# An antibody Fv against an AlpA family regulator

The target was an AlpA family transcriptional regulator from Burkholderiales, possibly a single domain of it.

Target sequence: MATHTDTAARVDTAGIAAMLGCTRAHVTDRLTKRPDFPKPFINVSQKMRYWRLGDVQAFLQGKRGTR

Starting heavy chain (HC) and light chain (LC), each numbered sequentially: VH: QVQLVQSGAEVKKPGSSVKVSCKASGGTLSSPELSWVRQAPGQGLEWMGWILIIIDKANYAQKFQGRVIITADESSNTAYMELNSLKSEDTAVYYCAKILIIFDSSSPYIAIRVSGIWGQGTMVTVSS VL: DIVLTQTPLSLPVSLGDQASISCRSSQSVVNSNGNNYLHWYLQKPGQSPKLLIYKASNRFSGVPDRFSGSGSGTDFTLKISRVEAEDLGVYFCSQTYQFPLETFGAGTKLELK

Modelled complex:
Amino acid sequence: MATHTDTAARVDTAGIAAMLGCTRAHVTDRLTKRPDFPKPFINVSQKMRYWRLGDVQAFLQGKRGTR
Amino acid sequence: QVQLVQSGAEVKKPGSSVKVSCKASGGTLSSPELSWVRQAPGQGLEWMGWILIIIDKANYAQKFQGRVIITADESSNTAYMELNSLKSEDTAVYYCAKILIIFDSSSPYIAIRVSGIWGQGTMVTVSS
Amino acid sequence: DIVLTQTPLSLPVSLGDQASISCRSSQSVVNSNGNNYLHWYLQKPGQSPKLLIYKASNRFSGVPDRFSGSGSGTDFTLKISRVEAEDLGVYFCSQTYQFPLETFGAGTKLELK
Repeated sequence: MATHTDTAARVDTAGIAAMLGCTRAHVTDRLTKRPDFPKPFINVSQKMRYWRLGDVQAFLQGKRGTR
Repeated sequence: QVQLVQSGAEVKKPGSSVKVSCKASGGTLSSPELSWVRQAPGQGLEWMGWILIIIDKANYAQKFQGRVIITADESSNTAYMELNSLKSEDTAVYYCAKILIIFDSSSPYIAIRVSGIWGQGTMVTVSS
Repeated sequence: DIVLTQTPLSLPVSLGDQASISCRSSQSVVNSNGNNYLHWYLQKPGQSPKLLIYKASNRFSGVPDRFSGSGSGTDFTLKISRVEAEDLGVYFCSQTYQFPLETFGAGTKLELK
């Protein structure tokens, strides 16, 4: 029904920070630097980086190997 | 399912310290996020603090500020709670609880955090 | 801190009864999107607490459908439609509106008459 919006939707570093209740700097300087953090699917510049929402959700839930 | 196994019971004297461990097993724990909650005999639940290791962030209840240190070792899937300057009123069962993150389909950007998996508890008795 | 007041503190029942437990919050725990940061736990004798209900009304995985939660803002209720022996113990409400800070009600002991 509306399941594709959960996995196809996107999030930037500000959105990830809001999800965690932390600063954008925590996300950019620490979280995205982790080898196990998902790769962005849009990575044009520092200002235009997006992750798939489903990949970030899975990572925050402790799942590995998700995209 | 992830399980949390805590270290064994301890008997301590006033003025000493205790360090309780909490190890995750039975699953992957890539972003350990835990709360520590205690329960004095016959009493309710009292939140002590929380840790999110992936950004090196911990928060403590004001009551315990300066006496409690919560840490985690990601490589061993183990969290620790150290309580210093013990008093008899610190006699309690100490629990670790793993924070589960739940995403609601109607609000998929909102991470709902709940203490969904609890360790078996560690009895700490402080007596002279 | 947000104070949670549970009533009753002791609830004697016979097996098969309906049970109802109240939790009142000193401040609203609902956000602008309608999410209630109010949760319910059961602590059976000699055991650690276990999550039953999150966000006021959502049953956690594996929780029987005889448990239901309702309410919003400041007034919340947990109901058990037909009490079974394994339901005996102490029920706690908690709030995470100020996450990571969590506060708990004093508990309601569900026990046999």

All structures and binding outcomes here were predicted by computation, and none was measured in an assay.

## CDR-H3 and the other loops

The first step combined HC Y109F and R113L in CDR-H3. Y109 had hydrogen-bonded to the backbone of target R10 and rested against V11 and L53, while R113 had contacted target L20 and bonded to its backbone. The variant was predicted to bind far worse than the start and could not be placed reliably on the target. Both mutations removed hydrogen-bond donors, a plausible cause, though their effects could not be separated.

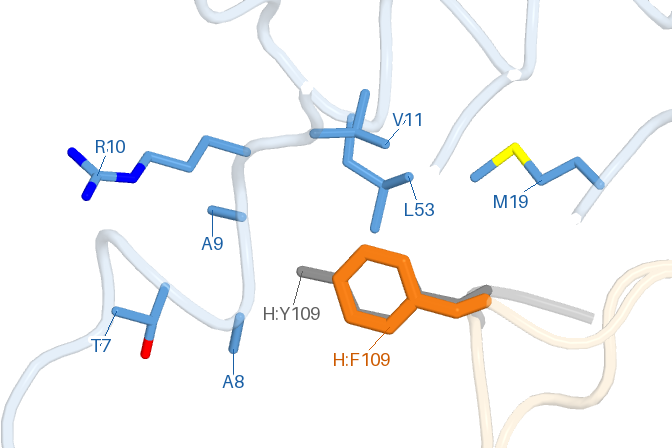
HC Y109F near target R10, V11 and L53, with the old side chain gray, the new one orange and target residues blue. Each close-up shows one of several predicted models, with close polar atoms joined by dashes; the text goes by what most predictions agree on, which may be fewer bonds.

Next came HC S30K, L52D, F103M and P108G. S30 had grazed target G62 and R64, L52 had lain against L20, and F103 had covered M19, Q57 and Q61. P108 had touched target L53 and made a backbone hydrogen bond to Q57. This set ranked far worse, again without a dependable binding mode. A charge beside target L20 or a more flexible CDR-H3 may have contributed.

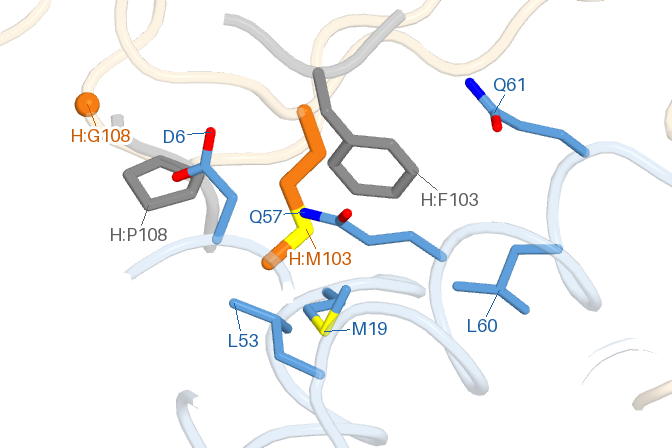
HC F103M and P108G, overlaid on the earlier design's pose, near target M19, L53, Q57 and Q61.

HC F103L alone replaced the ring that spanned target M19, Q57 and Q61. It was predicted to be deleterious. Leucine held only Q57, although HC I54 picked up target F59. The smaller side chain probably could not cover the same surface.

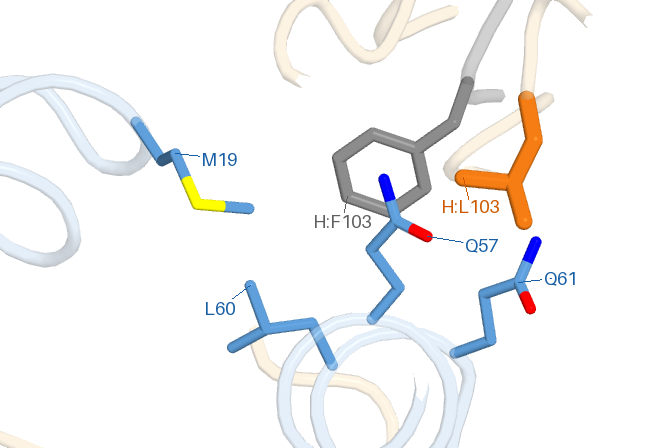
HC F103L with target M19, Q57, L60 and Q61.

LC L101P changed a CDR-L3 residue that had made no lasting contact with the target. The variant was predicted to bind better and became the best design so far. Proline also stayed off the target, but HC I54 gained target L20 and F59. Any benefit was presumably indirect, perhaps through the way the two chains supported the binding loops.

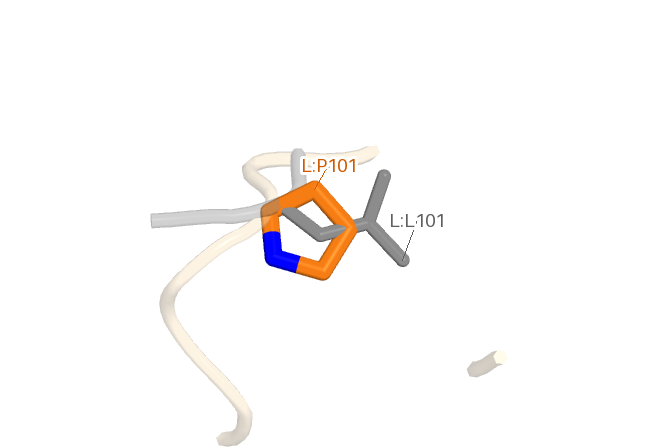
LC L101P, with no target residue close enough to be drawn.

## CDR-H2 and CDR-H3

On that background, HC T28W, I55W, K57H and P108N were tried together. T28 had been clear of the target. I55 had sat among target C22, H26, R30 and L31, with a backbone hydrogen bond to R30; K57 had leaned on H26, and P108 had engaged L53 and Q57. The variant ranked far worse, and its placement was uncertain. Tryptophan may have been too bulky at HC 55, but this step did not isolate it.

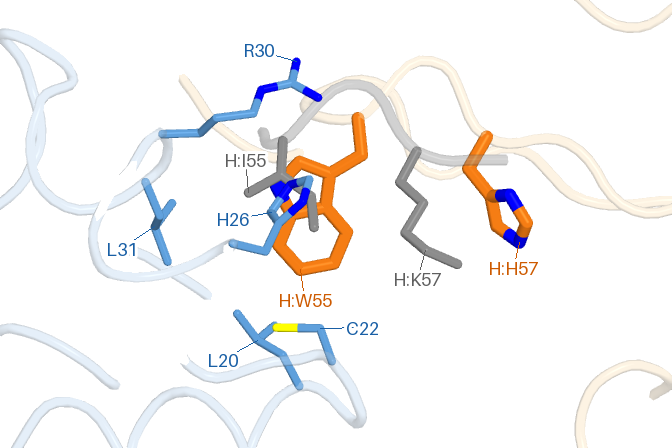
HC I55W and K57H near target C22, H26, R30 and L31.

HC F103Y added a hydroxyl to a ring that by then touched target M19, Q57, L60 and Q61. The result was expected to be a much weaker binder. Tyrosine kept all but L60, a small change that did not explain so large a drop. The site may have had no room or suitable partner for the hydroxyl.

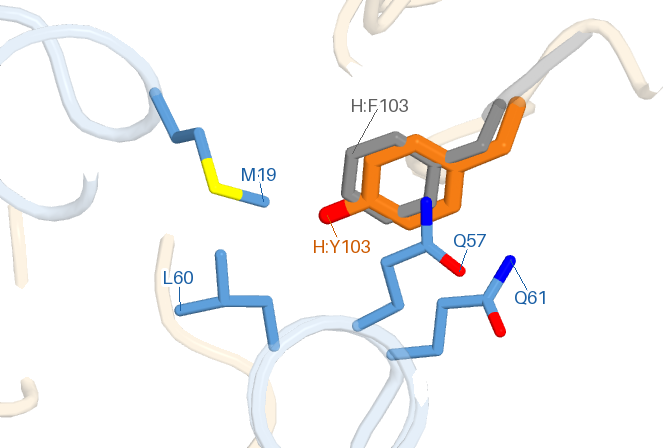
HC F103Y beside target M19, Q57, L60 and Q61.

HC I55E put an acid in place of the isoleucine lying among target C22, H26, R30 and L31. It was predicted to be strongly deleterious. Glutamate retained only H26, the backbone bond to R30 disappeared, and HC K57 lost its own contact with H26. Despite the nearby arginine, this patch appeared to favor nonpolar packing over an opposite charge.

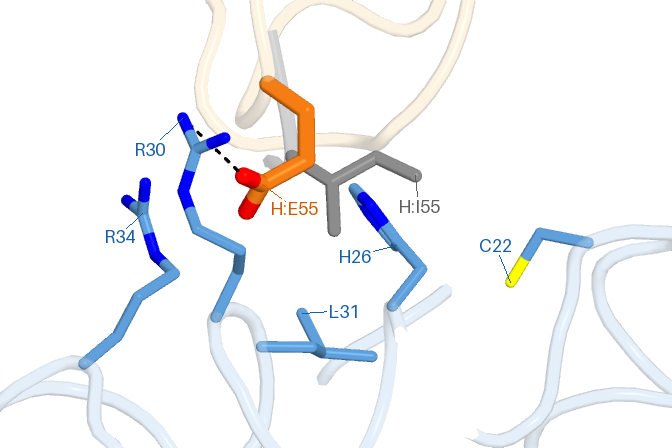
HC I55E with target C22, H26, R30, L31 and R34.

The following step made HC I54V, I55V, A58T and I101L. I54 had touched target L20, L31, R34 and F59, with a backbone bond to R34, and I55 had occupied the patch just described. A58 had no stable contact, while I101 had met target L60 and made a backbone bond to Q61. The combination ranked better, and all four mutations were carried forward.

HC V54 kept target L31, R34 and F59, and V55 kept H26, R30 and L31, though neither retained its backbone bond. HC L101 behaved like the isoleucine, and T58 stayed off the target. Elsewhere, HC L52 reached target C22, K57 bonded to the backbone of G21, and F103 lost L60. The smaller valines may have let CDR-H2 settle more comfortably, but no single mutation could be credited.

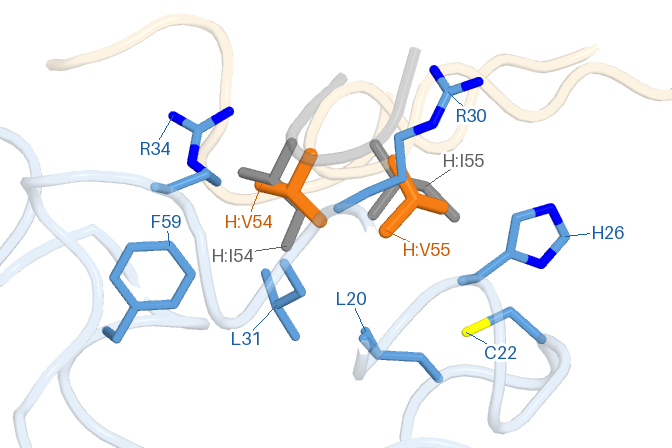
HC I54V and I55V near target H26, R30, L31, R34 and F59.

## The three heavy-chain loops

HC G27E, P32H, V55L and F103W came next. G27 had been away from the target, P32 had touched target L60, V55 had met H26, R30 and L31, and F103 had covered M19, Q57 and Q61. This variant was predicted to bind far worse than the best design so far.

The Fv moved on the target. HC E27 reached target G62, H32 only brushed Q61 and G62, and S31 bonded to the backbones of F59 and G62. HC L55 traded target L31 for C22 and a backbone bond to R30, while W103 traded Q61 for L60. HC L52 lost target C22, and K57 lost H26. The larger side chains may have forced a poorer fit despite the new contacts.

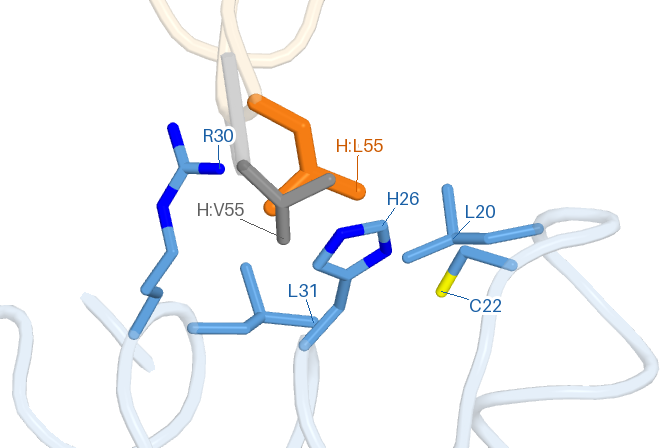
HC V55L near target C22, H26, R30 and L31.

HC F103L then returned alongside S106Q. F103 had contacted target M19, Q57 and Q61, whereas S106 had no regular partner. The pair ranked worse. Leucine lost M19, glutamine found no partner, and HC S30 gained a backbone bond to target R64. Because F103L alone had also ranked worse, the missing ring was the likelier cause.

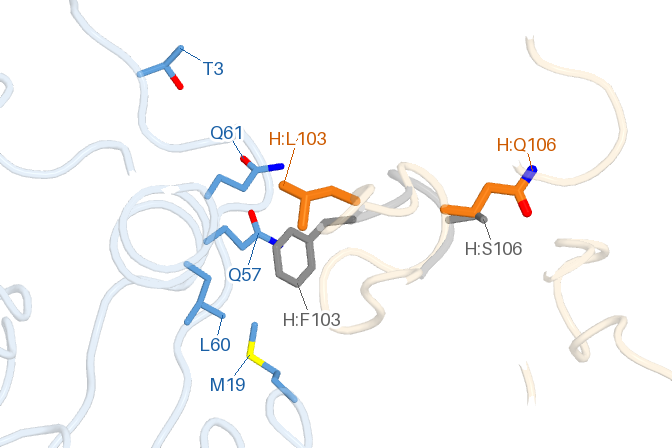
HC F103L and S106Q near target M19, Q57 and Q61.

Another step combined HC G27D, P32F, V54G and S106N. Of the old residues, P32 had touched target L60 and V54 had touched L31, R34 and F59; the other two made no consistent contact. The variant was expected to be a weaker binder. HC G54 merely skimmed the target, as did D27, and neither F32 nor N106 engaged it. HC L52 lost target C22, while S30 and S31 gained hydrogen bonds to D36 and F59, respectively. These apparently did not offset the lost nonpolar packing.

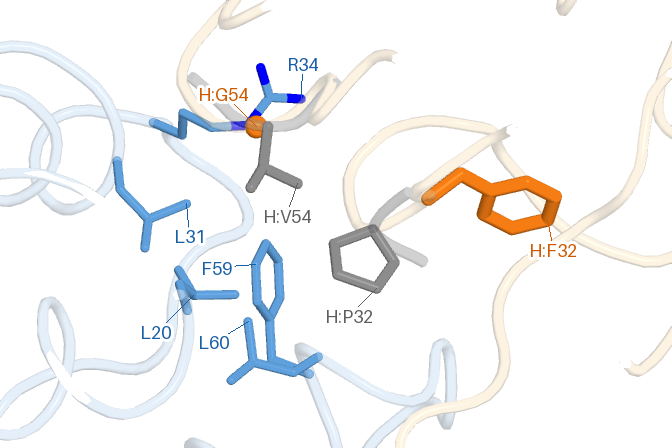
HC V54G and P32F near target L31, R34, F59 and L60.

HC L52K and Y109V altered both ends of the interface. L52 had rested on target L20 and C22, and Y109 had engaged R10, V11 and L53. Binding was predicted to be worse. In a displaced complex, lysine hardly reached the target and valine touched only M19. HC V55 gained target L20, but K57 lost its bond to G21. Either the charge at a nonpolar site or the loss of tyrosine's reach could have been responsible.

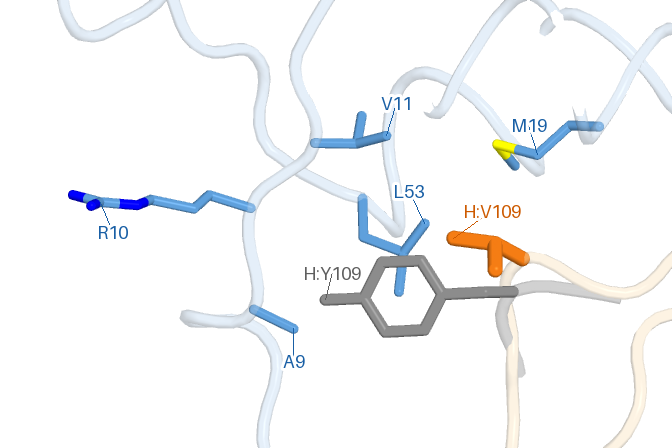
HC Y109V with target R10, V11, M19 and L53.

HC E33D and L34V shortened adjacent CDR-H1 residues. E33 had just brushed target L20, and L34 had made no persistent contact. The pair was predicted to be beneficial and became the best design so far. Neither new residue held the target, but HC T28 gained target G62, and S30 formed backbone and side-chain hydrogen bonds to R64. HC P32 left target L60, and V54 left R34. The mutations probably repositioned CDR-H1 toward the target's C-terminal tail.

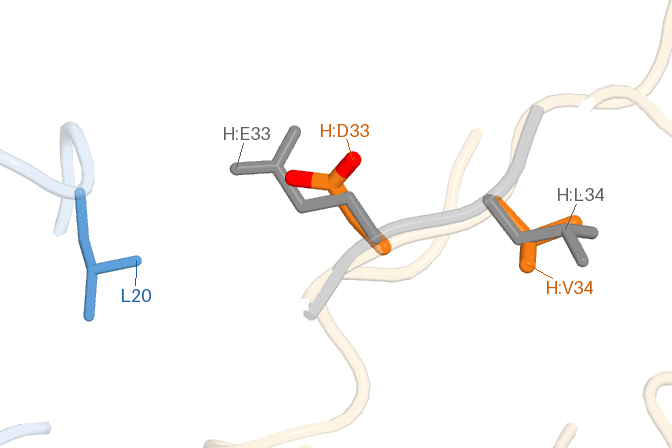
HC E33D and L34V near target L20.

HC V55S and L101F followed. V55 had contacted target H26, R30 and L31 and had regained the backbone bond to R30; L101 had engaged L60 and Q61. The variant ranked far worse. The Fv sat differently, with serine touching only target L20 and phenylalanine adding L20 to its position's earlier contacts. HC D56 formed a salt bridge with target R30, but the CDR-H1 contacts with G62 and R64 vanished. As with I55E, a polar residue at HC 55 may have undermined the packing, although L101F could have contributed.

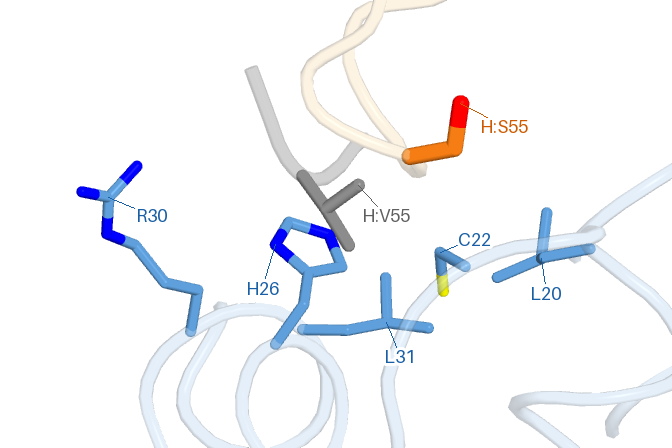
HC V55S near target L20, H26, R30 and L31.

The next set was HC P32L, K57S, F103N and Y109L. P32 had lain against target L20, and K57 had engaged G21 and H26. F103 had covered target M19, Q57, L60 and Q61, while Y109 had reached H4, R10, V11 and L53. The set was predicted to bind much worse. HC L32 lost contact, S57 and N103 made only glancing ones, and L109 touched just target V11 and M19. HC V54 regained target R34, but the CDR-H1 hold on the tail loosened. Shortening several contacting side chains probably cost too much interface.

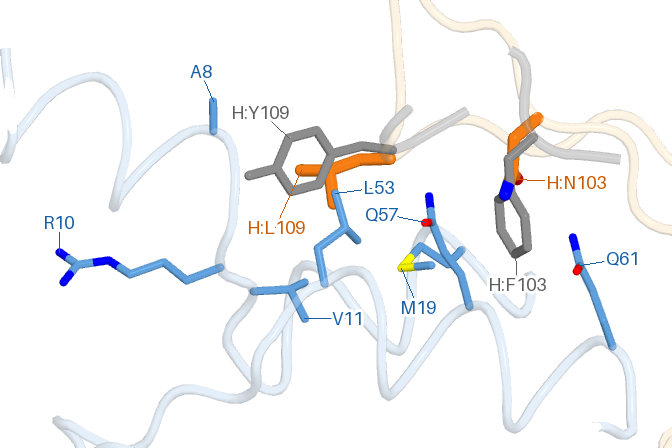
HC Y109L and F103N near target V11, M19, L53, Q57 and Q61.

HC L52D, K57F, F103L and S107E were also tried together. L52 had touched target L20, K57 had engaged G21 and H26, F103 had covered M19, Q57, L60 and Q61, and S107 had been free. This variant was expected to be a far weaker binder and gave no trustworthy complex. F103L had already been unfavorable alone, and an acid beside target L20 may have added to the penalty.

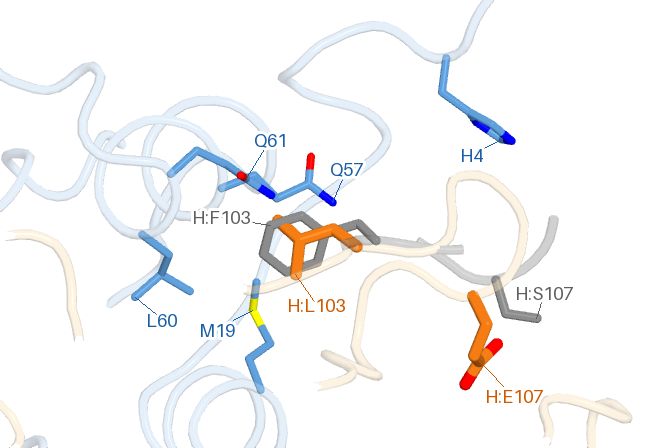
HC F103L and S107E near target H4, M19, Q57, L60 and Q61.

## The whole interface

The best design overall carried LC L101P and HC E33D, L34V, I54V, I55V, A58T and I101L. It ranked far better than the start, with a confidently predicted interface.

Final sequences: VH: QVQLVQSGAEVKKPGSSVKVSCKASGGTLSSPDVSWVRQAPGQGLEWMGWILIVVDKTNYAQKFQGRVIITADESSNTAYMELNSLKSEDTAVYYCAKILLIFDSSSPYIAIRVSGIWGQGTMVTVSS VL: DIVLTQTPLSLPVSLGDQASISCRSSQSVVNSNGNNYLHWYLQKPGQSPKLLIYKASNRFSGVPDRFSGSGSGTDFTLKISRVEAEDLGVYFCSQTYQFPPETFGAGTKLELK

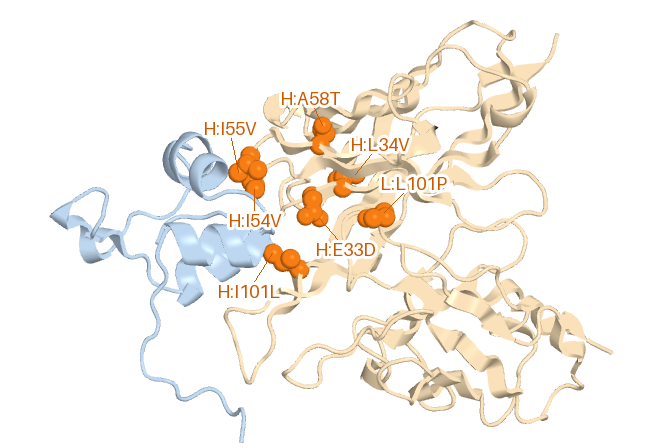
The final complex, with the target pale blue, the binder pale orange and side chains that differ from the start as orange spheres.

The predictions favored a heavy-chain interface built on nonpolar packing and hydrogen bonds involving the backbone. The clearest preference was for phenylalanine at HC 103, across target M19, Q57, L60 and Q61, where leucine and tyrosine each ranked worse alone. HC 55 favored valine or isoleucine against target H26, R30 and L31, and glutamate there was strongly disfavored.

Evidence from combined mutations supported leucine at HC 52 against target L20, valine or isoleucine at HC 54 against L31 and F59, and leucine or isoleucine at HC 101 against L60. It also supported keeping HC P108 beside target L53, Y109 reaching R10 and V11, and K57 and R113 bonding to the backbones of G21 and L20. At the edges, HC S30 bonded to target R64, and E74, which was never varied, formed a salt bridge with R34.

Overall, the predictions favored conservative changes in CDR-H2 and at HC 101, along with changes just outside the contact surface, and disfavored sets that put charge or extra bulk on the nonpolar patches or removed the CDR-H3 aromatic rings.